Nanobody design against a Mycobacterium DUF732 domain-containing protein

Target sequence: MGVYLSRDKTATSPGPQTVTISASSAAIAPADGADAQFLSLLDGYGIKDNGKAAIRQRFMELGHHTCFLLLPPRPQSLELTVNNILSAQDQDTAAGNRWPMRFTHDDAEHLAQSAITAYCPSAQK

Starting nanobody, the binder (numbered sequentially along the chain): QVQLQESGGGLVQAGGSLRLSCAASGSINSDNVMGWYRQAPGKEREFVAAINWGGITLYADSVKGRFTISRDNAKNTVYLQMNSLKPEDTAVYYCAVTNLLLGLLRYWGQGTQVTVSS

Predicted starting complex, target first:
Amino acid sequence: MGVYLSRDKTATSPGPQTVTISASSAAIAPADGADAQFLSLLDGYGIKDNGKAAIRQRFMELGHHTCFLLLPPRPQSLELTVNNILSAQDQDTAAGNRWPMRFTHDDAEHLAQSAITAYCPSAQK
Amino acid sequence: QVQLQESGGGLVQAGGSLRLSCAASGSINSDNVMGWYRQAPGKEREFVAAINWGGITLYADSVKGRFTISRDNAKNTVYLQMNSLKPEDTAVYYCAVTNLLLGLLRYWGQGTQVTVSS
Repeated sequence: MGVYLSRDKTATSPGPQTVTISASSAAIAPADGADAQFLSLLDGYGIKDNGKAAIRQRFMELGHHTCFLLLPPRPQSLELTVNNILSAQDQDTAAGNRWPMRFTHDDAEHLAQSAITAYCPSAQK
Repeated sequence: QVQLQESGGGLVQAGGSLRLSCAASGSINSDNVMGWYRQAPGKEREFVAAINWGGITLYADSVKGRFTISRDNAKNTVYLQMNSLKPEDTAVYYCAVTNLLLGLLRYWGQGTQVTVSS
């Protein structure tokens, strides 16, 4: 089951899944959905949370925020979303919540692109 | 400056419904996203749902199809209709408001307890 960022809840996106949520062991990938797709894309770019749930939640939060920045009523630039991600890492580091890796501009751009793909494919234009 | 007041929490049997409300006072405009987060004992706070000024919504996978977020821009109020509740939905639910152009800074409510008995 995917998460959609559109004008209403009936909007579709490429590749949503409907699955049973099962909290089985980490040996088997969790049920499909927009969060699972997003995290899989991040893993493909080498963006790691190193098993830290707080960092994983932070990455998903940044992905959600990226989509809201790119969608109506006041779409912003992709570059604004990239800078927002880099700034969030600096804020977290200052608060003692270091991420497992220091993001480059490319890392932040890959997080933003992964969010578009998983959460708001309509913002690809 | 924004102040948030949640209401509507309580105890409900599994399969039941609750409706949470959160009224915002202060400066709310079209750059604000309003949403709900929840935190169960011993767990990290997790995202539940968010809605922007134009009515675009996002839901966590775990609540999609069961929860509905809505907002009344004239009242600066966000609602969370929670249907088909499960024991795993038990948590303190927090209202949150962010201004998209000011980064990830959020204003938080004090939270309302939702308890779903099996």

All structures and changes in binding described here are computed predictions, and none has been confirmed by measurement.

Trial 1. Computed against the starting design, I to G at position 51 is about flat for binding. This CDR2 residue only grazes target F68, with or without its side chain, so the isoleucine seems to add little to the interface. The starting design remains the incumbent.

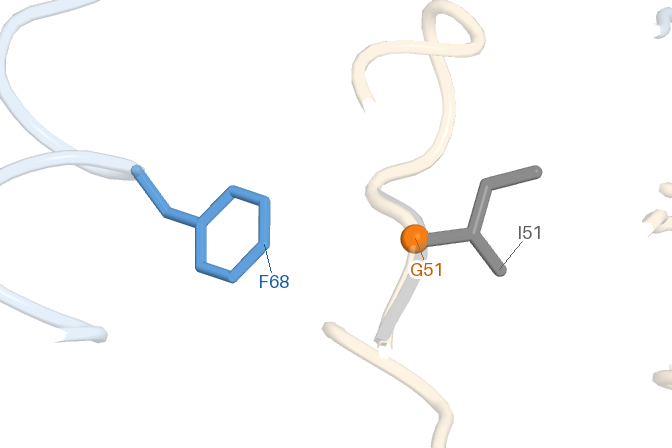
I to G at position 51 near target F68, with the old side chain gray, the new residue orange and target residues blue. The close-ups each come from a single predicted structure, whose polar contacts are dashed; the text goes by what most predictions agree on, which may be fewer bonds.

Trial 2. Predicted binding after R to Y at position 106 is weaker. The CDR3 arginine forms a salt bridge with target E61, whereas the neutral tyrosine hardly reaches it, and the pose shifts. The salt bridge is probably worth more than any relief from the like charge of nearby target R58. The arginine stays.

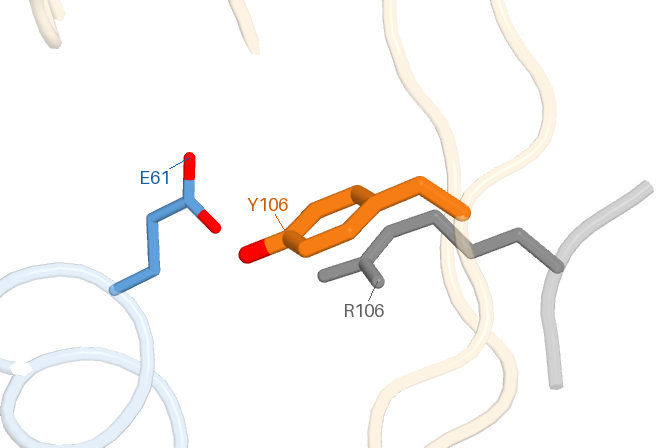
R to Y at position 106, with target E61.

Trial 3. In the computation, T to A at position 57 is predicted to strengthen binding. Neither residue makes a steady contact with the target from this CDR2 position, so the contacts do not explain the gain. The variant becomes the incumbent.

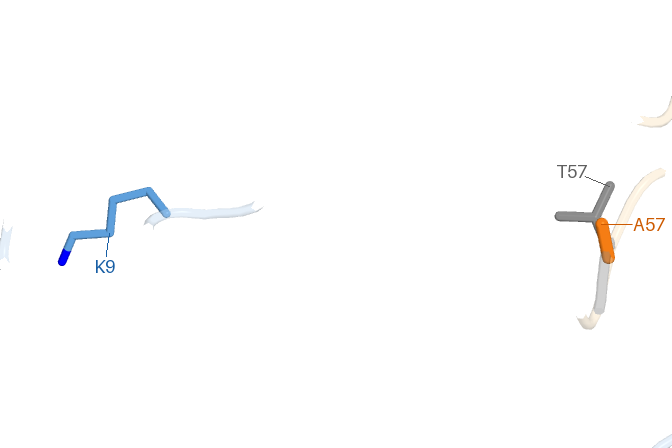
T to A at position 57, with target K9.

Trial 4. Carrying I to V at position 51, the binder forms a modelled interaction that roughly matches the incumbent's. The pose shifts, but valine brushes target F68 as lightly as isoleucine does. As with glycine, a smaller residue appears to be tolerated without helping, and the mutation is not kept.

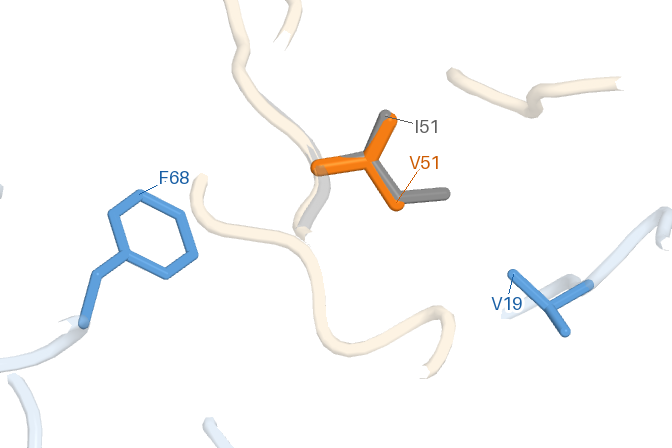
I to V at position 51, with target V19 and F68.

Trial 5. Computed against the incumbent, N to F at position 52 is strongly negative for binding. The CDR2 asparagine rests against target F68 and hydrogen bonds to the backbone of target P72. Phenylalanine is bulkier and cannot make that bond, which may explain the loss, though the variant has no reliable pose to inspect. The asparagine stays.

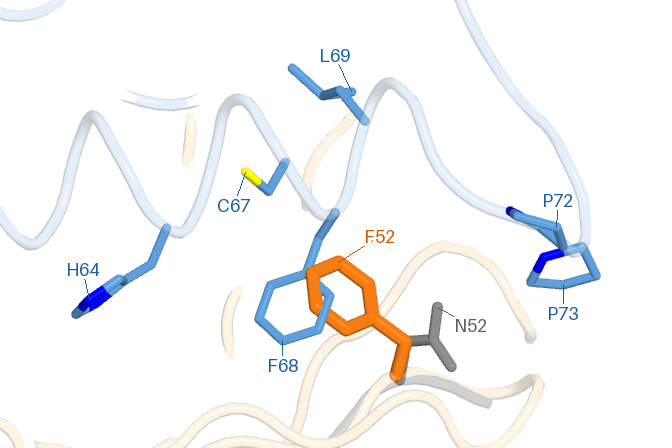
N to F at position 52, overlaid on the earlier pose, with target residues including F68 and P72.

Trial 6. Predicted binding after L to M at position 58 is about the same. The CDR2 leucine lies against target H64 and F68. Methionine keeps both and also reaches target C67 in a shifted pose. Either hydrophobic side chain seems to suit this patch, and the incumbent is unchanged.

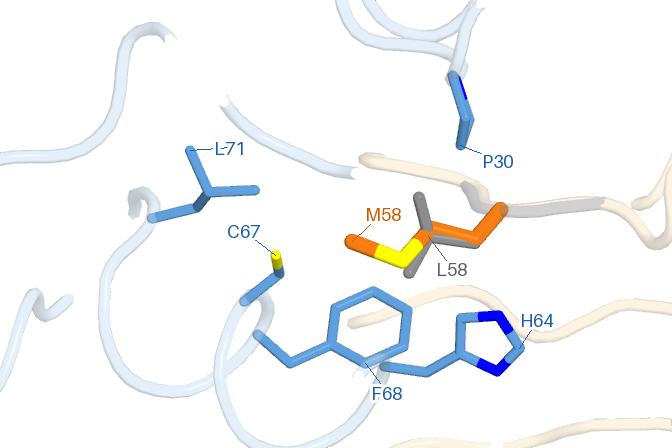
L to M at position 58, with target residues including H64, C67 and F68.

Trial 7. N to Y at position 52 is predicted to weaken binding greatly. The binder adopts a different pose, in which tyrosine meets target H65 and F68 and hydrogen bonds to H65, but the bond to the target P72 backbone is gone. Both aromatic replacements fare badly, suggesting that the site needs a small polar side chain. The mutation is dropped.

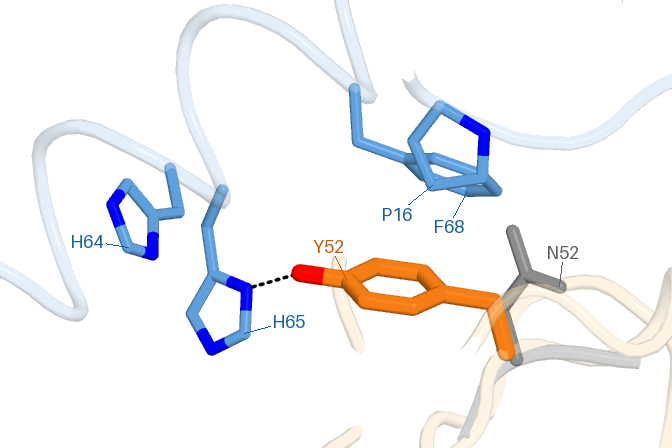
N to Y at position 52, with target residues including H64, H65 and F68.

Trial 8. With S to I at position 30, the binder's modelled interaction is stronger than the incumbent's. The CDR1 serine scarcely meets target R74, while isoleucine packs against both P73 and R74 in that target loop. A proline ring and an arginine's aliphatic stem offer nonpolar surface, which likely suits isoleucine. The pose shifts too, bringing binder L104 against target E61. This variant is the new incumbent.

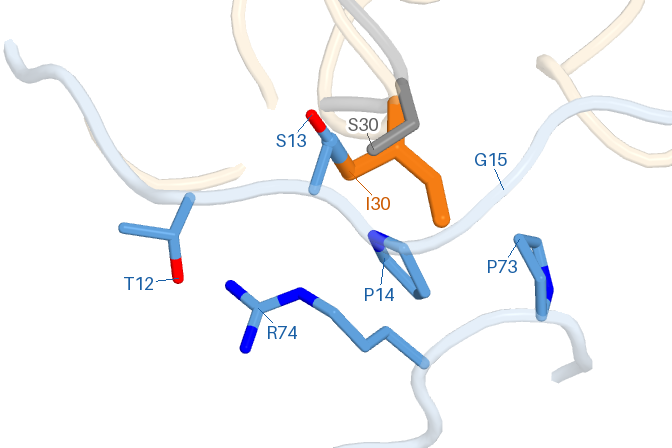
S to I at position 30, with target residues including P73 and R74.

Trial 9. The computed effect of N to W at position 29 is strongly negative for binding. The CDR1 asparagine sits against target S13, but tryptophan contacts target Y4 in a shifted pose. Binder I30 loses target P73 and R74, and binder L100 loses its backbone hydrogen bond to target H65. The large ring may gain its contact at its neighbor's expense. It is not kept.

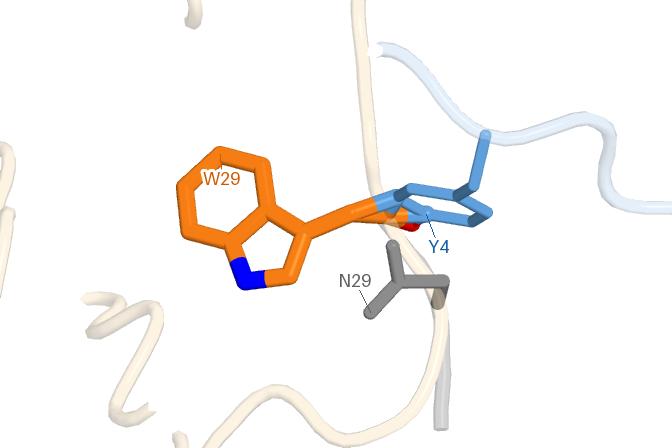
N to W at position 29, with target Y4.

Trial 10. Predicted binding after L to F at position 100 is much weaker. The CDR3 leucine packs against target H65 and F68, and its backbone hydrogen bonds to H65. Phenylalanine contacts target F68 and L69 instead. As the pose shifts, binder L104 and R106 lose their packing on target E61, and L104 also leaves target L62. The ring probably displaces CDR3 along this helix, and the leucine stays.

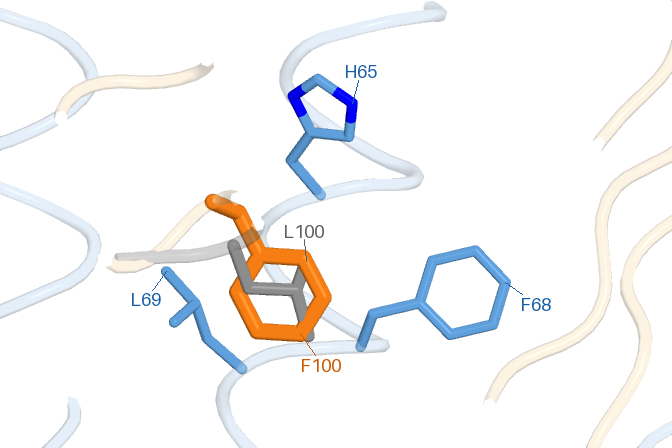
L to F at position 100, with target H65, F68 and L69.

Trial 11. In the computation, I to Y at position 30 is predicted to weaken binding. Tyrosine keeps the contact with target R74 but loses P73. The pose shifts, and binder framework residue D61 gives up contacts with target G33, A34 and D35. Isoleucine outdoes both serine and tyrosine, so a compact hydrophobic shape seems to matter more than size. The incumbent stands.

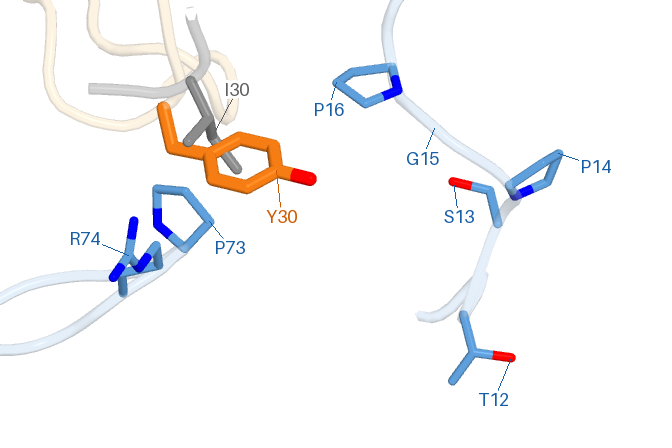
I to Y at position 30, with target residues including P73 and R74.

Trial 12. Carrying N to Q at position 99, the binder forms a weaker modelled interaction than the incumbent does. The CDR3 asparagine touches target T10, while the longer glutamine finds no steady partner. The pose shifts, and binder L104 and R106 no longer pack on target E61. The added methylene may unsettle the loop, and the mutation is dropped.

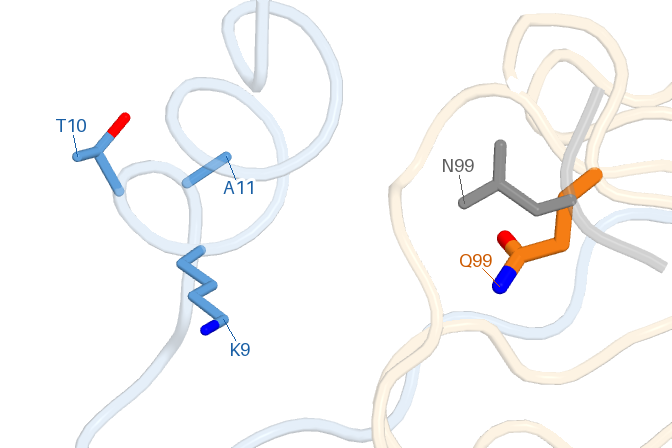
N to Q at position 99, with target K9, T10 and A11.

Trial 13. Computed against the incumbent, I to F at position 51 is strongly negative for binding. Isoleucine makes only a glancing contact with target F68, and the variant yields no dependable pose. Since glycine and valine are tolerated, the likely problem is a lack of room for a ring, perhaps within the binder itself. The isoleucine stays.

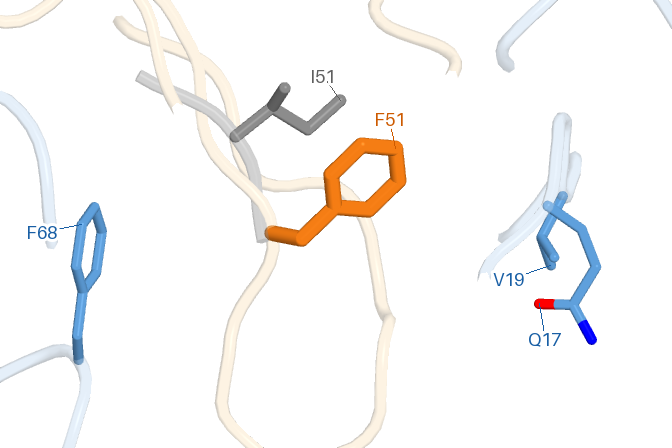
I to F at position 51, with target Q17, V19 and F68.

Trial 14. Predicted binding after L to F at position 104 is stronger. The CDR3 leucine contacts target R58, E61, L62 and H65. Phenylalanine keeps L62 and H65 and trades the charged pair for L69 and N84, a less polar setting that plausibly suits a ring. In the shifted pose, binder V33 packs on target H65 and binder T98 hydrogen bonds to it, although binder D61 loses contacts with target G33 to D35. The variant becomes the incumbent.

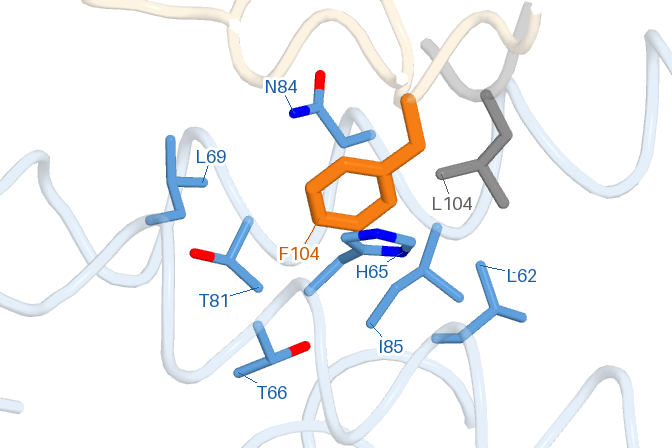
L to F at position 104, with target residues including L62, H65, L69 and N84.

Trial 15. F to W at position 104 is predicted to weaken binding. Tryptophan leaves target L62, H65, L69 and N84 and contacts Q91 instead. The pose shifts, parting binder V33 from target H65 and binder E44 from target A54. The site appears to have room for phenylalanine but not for the larger indole, so the incumbent stands.

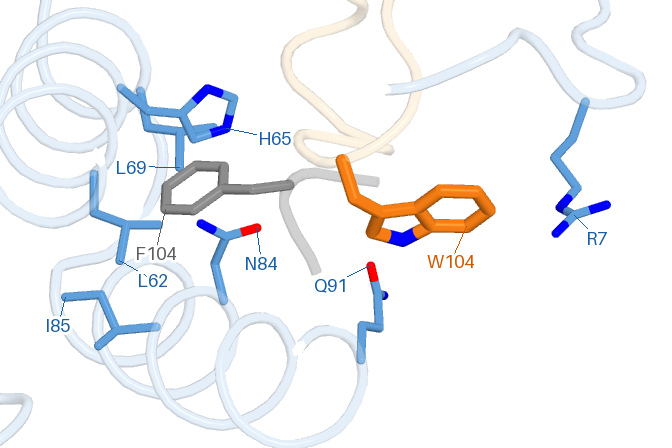
F to W at position 104, with target residues including L62, H65, L69, N84 and Q91.

The best design overall is the variant from trial 14, which carries S to I at position 30, T to A at position 57 and L to F at position 104. Its modelled interface is confident, and it is predicted to bind far better than the starting design.

Final sequence: QVQLQESGGGLVQAGGSLRLSCAASGSINIDNVMGWYRQAPGKEREFVAAINWGGIALYADSVKGRFTISRDNAKNTVYLQMNSLKPEDTAVYYCAVTNLLLGFLRYWGQGTQVTVSS

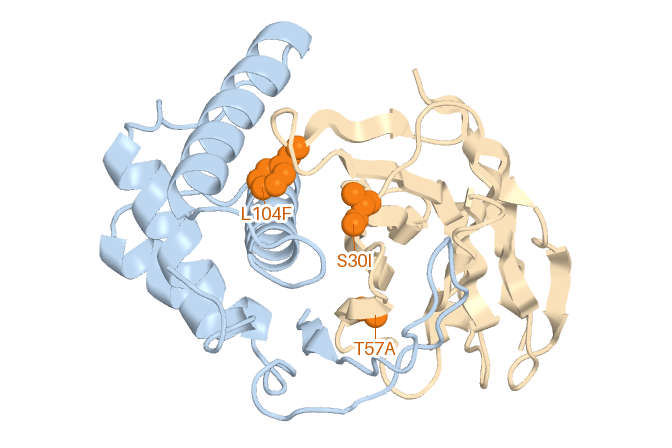
The final complex, with the target pale blue, the binder pale orange and the mutated side chains as orange spheres.

The predictions favor a binder that covers the target's helical face at H64, H65, F68 and L69 with well-fitted hydrophobic side chains. That means leucine at binder position 100, leucine or methionine at 58, and phenylalanine at 104, where it reaches target L62 and N84. Binder V33, F47 and A50 also lie on this face, though they are untested. On the target loop from P72 to R74, the models favor isoleucine at binder position 30 and asparagine at 52, beside a salt bridge from binder D31 to target R74. Arginine is preferred at binder position 106, which pairs with target E61 and, in the final model, D92.

Alanine is favored over threonine at binder position 57. In the final model, the backbones of binder A57, Y59 and D61 hydrogen bond to target S6, Y4 and G2, but no trial shows that this pairing accounts for the preference.

The main thing the predictions advise against is excess bulk: phenylalanine at binder positions 51, 52 or 100, tyrosine at 30 or 52, tryptophan at 29 or 104, and even glutamine at 99. They also disfavor trading the charge at 106 for tyrosine.